The surface covered by this binder lay on an acyl carrier protein from Henriciella sp., where a helix and its neighbouring loops formed a hydrophobic patch edged with acidic side chains. The binder, a 91-residue miniprotein, laid its first helix across the patch, with its third helix alongside.

Target sequence: MIGNQENTAEQDSSTVTSLEIGVQIKQFVLERFPAFVGTSLDATTPLLEDGEIDSLGAIELVNFLEESFDIEMEDKDFVPENLETISALSELVISKLDK

Starting binder: NKEFKKKLSKKYIEKLEKKLKLIMILRRVIKKIKRKRKKKKKVDKKDVDKALKKILKLFGEPNIYELIKQIAKRYDVKLEEFIIAVVKELQ

Predicted starting complex, target first:
Amino acid sequence: MIGNQENTAEQDSSTVTSLEIGVQIKQFVLERFPAFVGTSLDATTPLLEDGEIDSLGAIELVNFLEESFDIEMEDKDFVPENLETISALSELVISKLDK
Amino acid sequence: NKEFKKKLSKKYIEKLEKKLKLIMILRRVIKKIKRKRKKKKKVDKKDVDKALKKILKLFGEPNIYELIKQIAKRYDVKLEEFIIAVVKELQ
Repeated sequence: MIGNQENTAEQDSSTVTSLEIGVQIKQFVLERFPAFVGTSLDATTPLLEDGEIDSLGAIELVNFLEESFDIEMEDKDFVPENLETISALSELVISKLDK
Repeated sequence: NKEFKKKLSKKYIEKLEKKLKLIMILRRVIKKIKRKRKKKKKVDKKDVDKALKKILKLFGEPNIYELIKQIAKRYDVKLEEFIIAVVKELQ
């Protein structure tokens, strides 16, 4: 079968890596927070808005990121722009790996 | 994600910022307690009560005591020590 990835306008490797990271984060979210199962969870779904992920769950999510991707979360990272969605979390992880 | 900030109310963003600051502090305290191999210390009940009131006033989370209890149990840290350490970290 043909490799369609070479025809995707030569998306850089960081875009592919971001999607792969997002898949892993989504799997963790669905496994840990069953309320999302059967919902339309996607990369832009607000994770913290409705209390679906409580503060303990958010700590567990952050720990998952550090352990799974071998990164270190810093105090400056704890802002809504970085943590509210799977897309944001993926970009944060990528920024940590590039260092 | 500049568009993200434009779509959300200022009140909601402030609530999220407080929640994330609490999470940051709780994680920091857990790590500090886990790194120390402290012998048991007696903790004054009055100091614990004062610390709880301060945490509640600063963060306003309606279930903050239950949250702290859950975290202490989850990470195997002494509840009273955790409460005191959280307030100390806020100083």

All structures and changes in binding described here were predicted by computation, and none was observed in an experiment. Mutated positions always belong to the binder.

## Variant 1

With K to E at position 5, M to Q at position 24 and Y to L at position 75, the design scored below the start. Loop position 5 lost its salt bridge to target E81, while Q24 still lay against target D75 and F78. On the third helix, leucine kept neither the tyrosine's packing against target I59 nor its hydrogen bond to N63, and binder I71 also left I59. Any of these losses could have contributed.

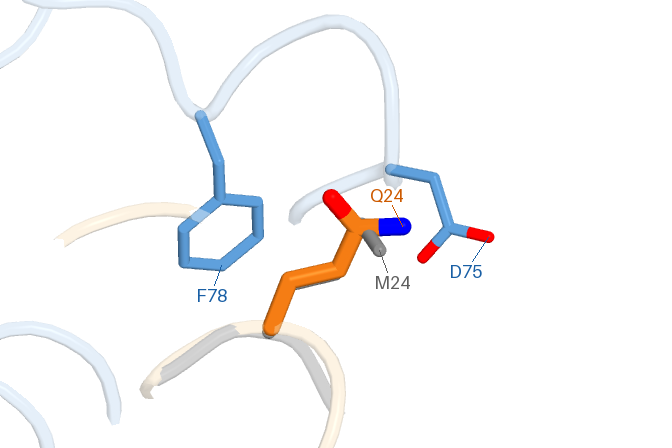
M to Q at position 24 beside target D75 and F78, with the old side chain gray, the new one orange and target residues blue. Throughout, dashed lines are the polar contacts of just the one model drawn; some don't hold up in repeat predictions, and the text doesn't count them.

## Variant 2

Four mutations came together: F to N at position 4, I to F at position 23, R to D at position 28 and Y to I at position 75. Predicted affinity fell sharply, and the binder could not be reliably placed. I23 had nestled among target S55, A58, I59 and F78, where a ring may have been too bulky. Aspartate at 28 also put an acid where arginine had paired with target D75.

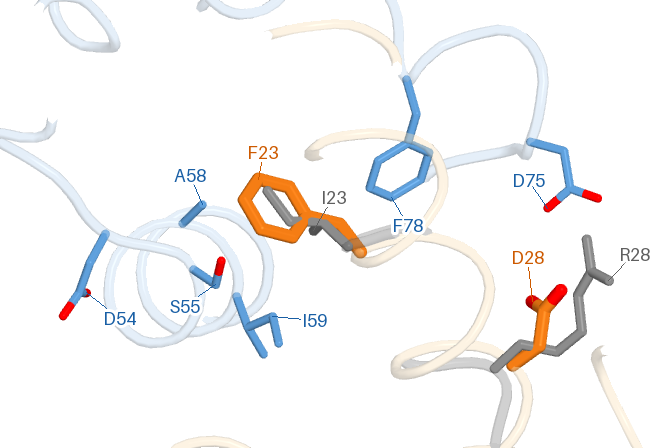
I to F at position 23 and R to D at position 28, with target A58, I59, D75 and F78.

## Variant 3

This variant combined L to N at position 16, L to K at position 20 and L to M at position 67. It scored far below the start and gave no trustworthy complex. L16 had covered target L48 and P80, and L20 had covered target F78, V79, P80 and L83. Polar replacements were probably a poor match for that greasy surface.

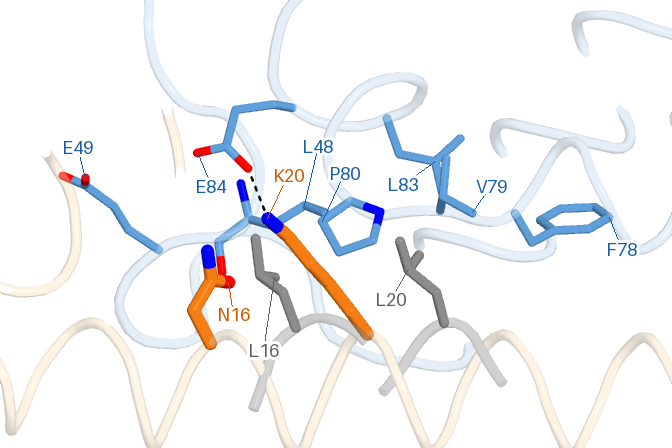
L to K at position 20 and L to N at position 16, with target L48, F78, P80 and L83.

## Variant 4

The first helix received L to Y at position 20, I to T at position 23, L to V at position 26 and R to G at position 27. The result was expected to be a much weaker binder, and its placement was uncertain. All four original residues had touched target I59 or F78, so the central packing may have been disrupted. Glycine also tends to destabilize helices.

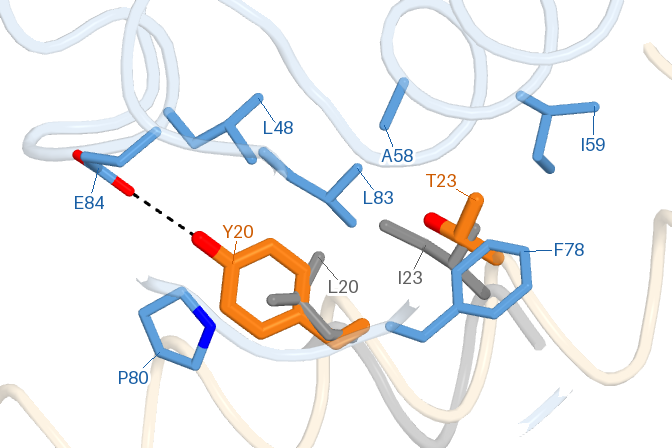
L to Y at position 20 and I to T at position 23, near target I59, F78 and P80.

## Variant 5

After N to Y at position 1, M to A at position 24 and R to E at position 27, predicted affinity hardly moved, and the start remained the best design so far. A24 kept target F78 but lost D75. E27 traded a salt bridge with target E66 for a like-charge encounter, yet still reached V62 and hydrogen bonded to N63. That bridge seemed dispensable, unless the other mutations compensated.

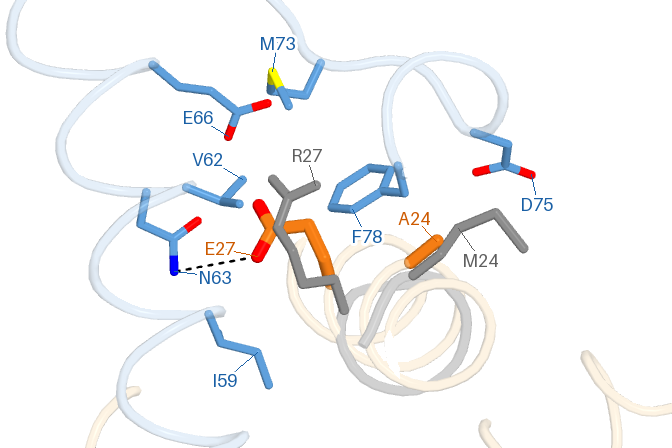
R to E at position 27 and M to A at position 24, with target V62, N63, E66 and F78.

## Variant 6

Next came E to K at position 3, K to F at position 19, I to V at position 23 and M to F at position 24. The modelled interface improved, and all four were carried forward. K19 had hydrogen bonded to the backbone of target I53, whereas F19 spread across target D54, S55 and A58. V23 and F24 kept their predecessors' partners, and K3 made no lasting contact. The new ring packing plausibly outweighed losses such as binder R28's salt bridge, though no mutation was tested alone.

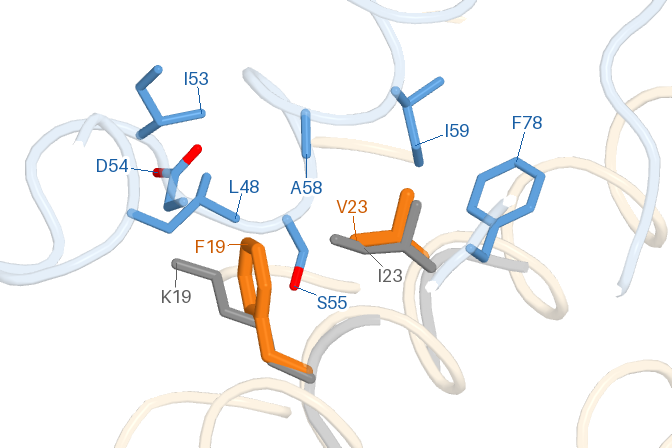
I to V at position 23 and K to F at position 19, with target I53, D54, S55 and A58.

## Variant 7

Carrying E to R at position 17, V to I at position 23, E to K at position 61 and Y to I at position 75, this design scored far below variant 6. R17 gained a salt bridge to target E81, and I23 met the same residues as valine. However, K61 and I75 made no stable contact, and target N63 lost its hydrogen bonds from binder positions 27 and 75, a likely part of the cost.

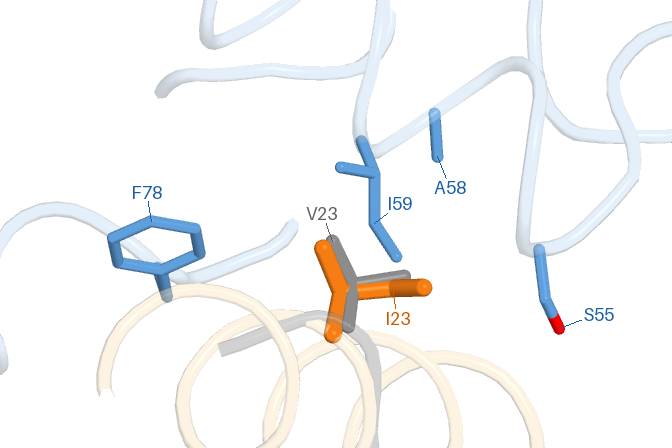
V to I at position 23 among target S55, A58, I59 and F78.

## Variant 8

With N to S at position 1, L to F at position 22 and V to A at position 29, predicted affinity rose, making this the best design so far. Position 22 only grazed target S55 before and after, and the other two had no persistent partner. Binder R27 regained its packing against target F78, but the contacts offered little further explanation.

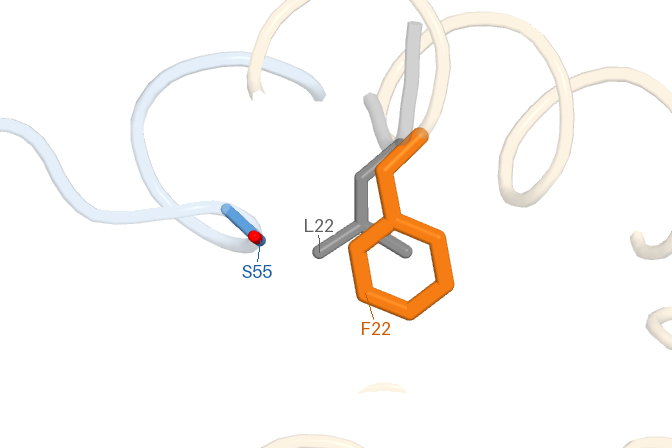
L to F at position 22 beside target S55.

## Variant 9

The mutations were L to M at position 20, F to W at position 24 and I to T at position 71. The modelled interface deteriorated relative to variant 8. Although W24 extended to target E74, M20 lost target L48 and V79, and the smaller, more polar T71 lost target S55 and I59. Extra reach at the acidic rim apparently did not repay thinner hydrophobic coverage.

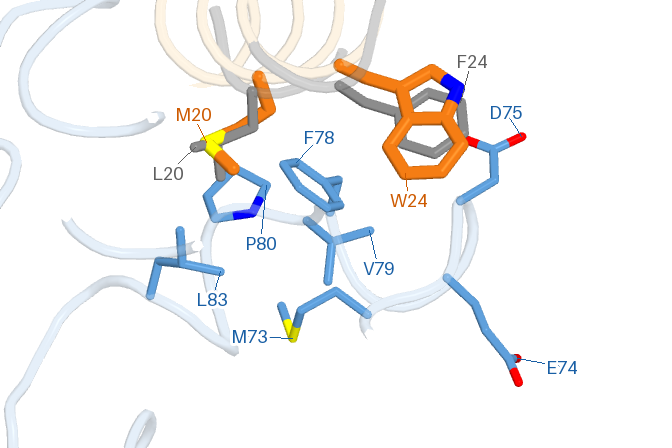
L to M at position 20 and F to W at position 24, with target E74, F78, V79 and P80.

## Variant 10

Combining K to Q at position 3, L to K at position 16, L to N at position 20 and V to L at position 23 sent predicted affinity steeply down. No dependable bound arrangement emerged. As in variant 3, both leucines facing target P80 had turned polar, again suggesting that this patch needed nonpolar partners.

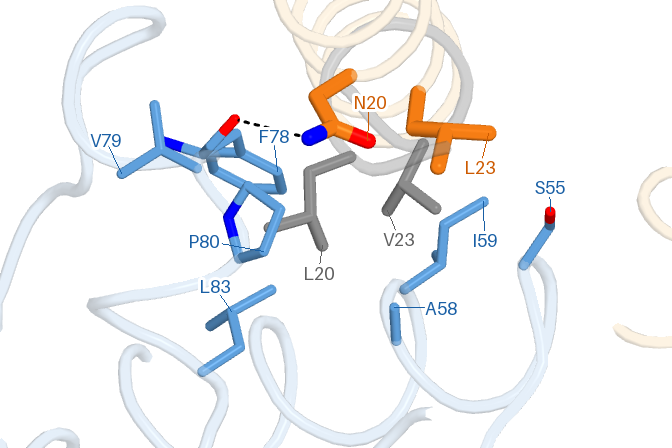
L to N at position 20 and V to L at position 23, with target I59, F78, P80 and L83.

## Variant 11

A single mutation, Y to V at position 12, scored level with variant 8 and was not kept. Valine, early in the first helix, still touched target E49 but could not hydrogen bond to its backbone, so that bond appeared to matter little.

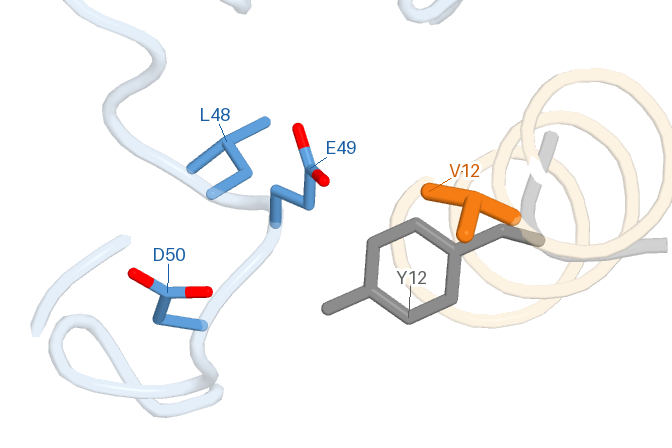
Y to V at position 12 near target L48, E49 and D50.

## Variant 12

A design with F to H at position 19, L to A at position 26 and Y to K at position 75 was expected to be a far weaker binder than variant 8. H19 gained a hydrogen bond to target S55 but lost A58. A26 only brushed target I59, and K75 scarcely reached I59 or N63. Binder R27 also lost its hydrogen bond to N63. The three effects could not be separated here.

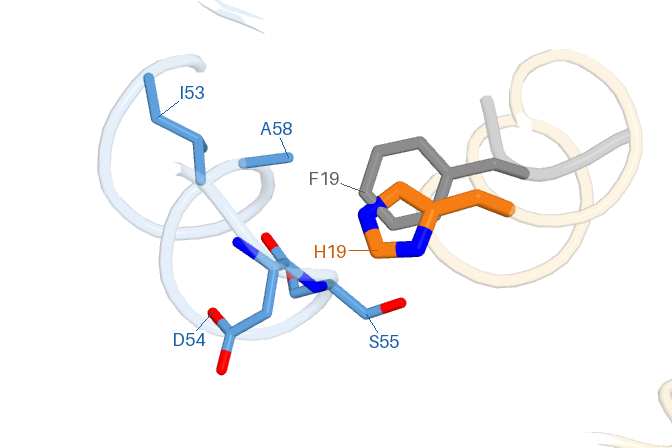
F to H at position 19 with target D54, S55 and A58.

## Variant 13

On its own, L to A at position 26 scored above variant 8 and became the best design so far. Alanine gave up most of the contact with target I59, while binder R28 settled against target D75 and restored their salt bridge. A smaller side chain may have let the helix sit differently. The result also pointed to H19, K75 or both as the trouble in variant 12.

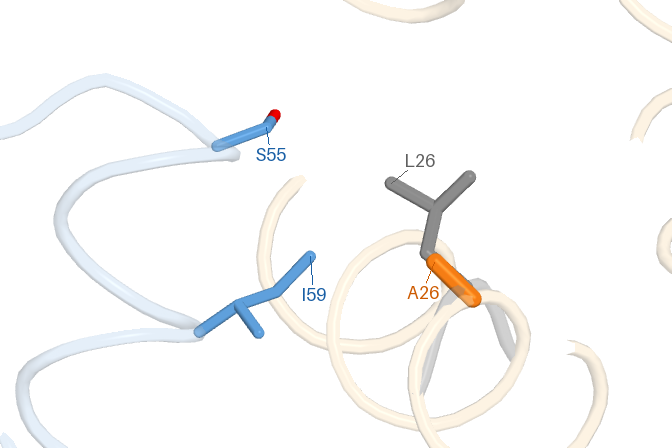
L to A at position 26 near target S55 and I59.

## Variant 14

Predicted affinity held steady after K to A at position 6, Y to E at position 12 and K to E at position 45, and none was retained. Positions 6 and 45 had no regular target partner. E12 lost touch with target E49, perhaps through charge repulsion, reinforcing the impression that position 12 contributed little.

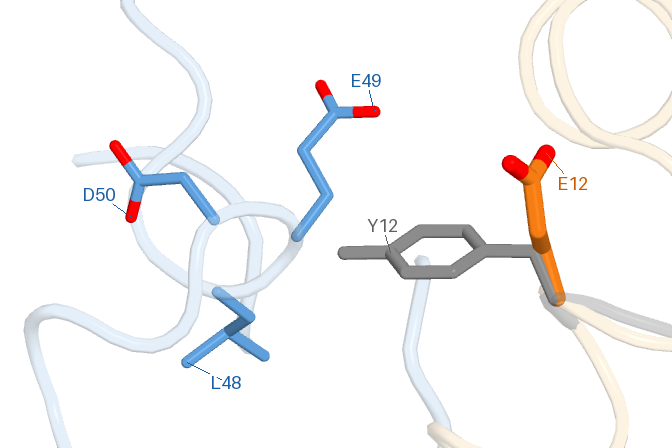
Y to E at position 12 near target L48, E49 and D50.

## Variant 15

With V to S at position 23, R to W at position 27 and L to N at position 67, the modelled interface deteriorated badly. Serine only skimmed the site valine had filled, and N67 lost target D54. W27 lay across target I59, V62, N63 and E66 without arginine's hydrogen bond or salt bridge, and binder Y75 also lost its bond to N63. Broad ring contact seemingly could not offset these losses.

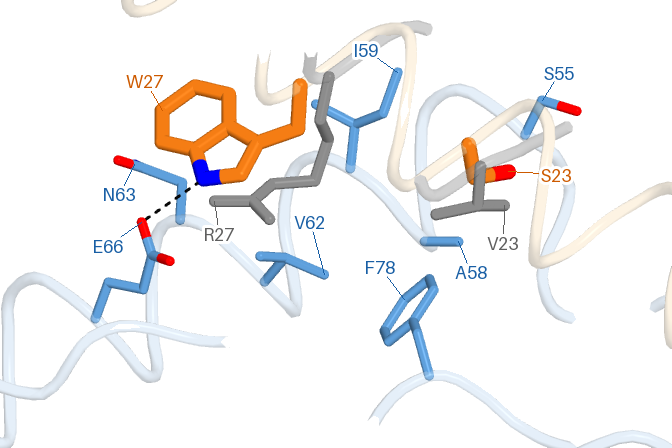
R to W at position 27 and V to S at position 23, with target A58, I59, N63 and E66.

## Variant 16

This variant brought Y to E at position 12, F to Y at position 24, R to S at position 27 and I to K at position 84. It scored far below variant 13. E12 again lost target E49, and Y24 added target E74. The short S27 no longer reached target N63 or E66, and binder R28 switched from target D75 to E72. Position 84, in the fourth helix, lay outside the interface, so lysine there may instead have disturbed the binder's fold.

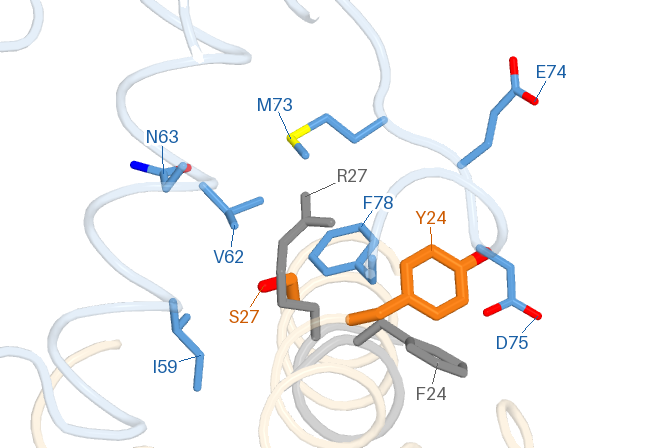
R to S at position 27 and F to Y at position 24, with target V62, N63, E74 and F78.

## The resulting design

Variant 13 was the overall best and scored far above the start, combining its own mutation with those of variants 6 and 8.

Final binder: SKKFKKKLSKKYIEKLEKFLKFVFIARRAIKKIKRKRKKKKKVDKKDVDKALKKILKLFGEPNIYELIKQIAKRYDVKLEEFIIAVVKELQ

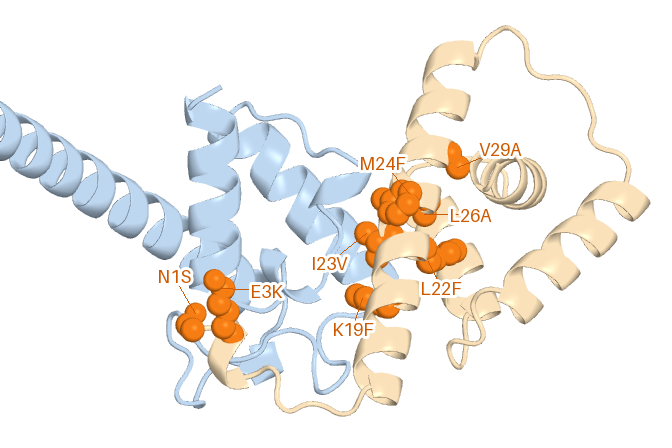
The whole final complex, with the target pale blue, the binder pale orange and side chains that differ from the start as orange spheres.

## What this target wanted

The predictions favored a hydrophobic stripe along the binder's first helix: leucines at 16 and 20 over the target's P80 region, a compact valine at 23 among target A58, I59 and F78, and phenylalanines at 19 and 24 on either side. Alanine in place of leucine at 26 was the only gain traced to a single mutation.

Around that stripe, the best model paired binder R27 and K31 with target E66, R28 with target D75, and R74 with target E60. Position 27 seemed to need a polar side chain long enough to hydrogen bond to target N63. On the third helix, the predictions favored I71 against target L56 and I59, and a tyrosine at 75 that both covered I59 and bonded to N63.

The changes to avoid were polar residues at 16, 20 or 23, glycine, serine or tryptophan at 27, and replacement of Y75. Each accompanied lower predicted affinity, though always alongside other mutations.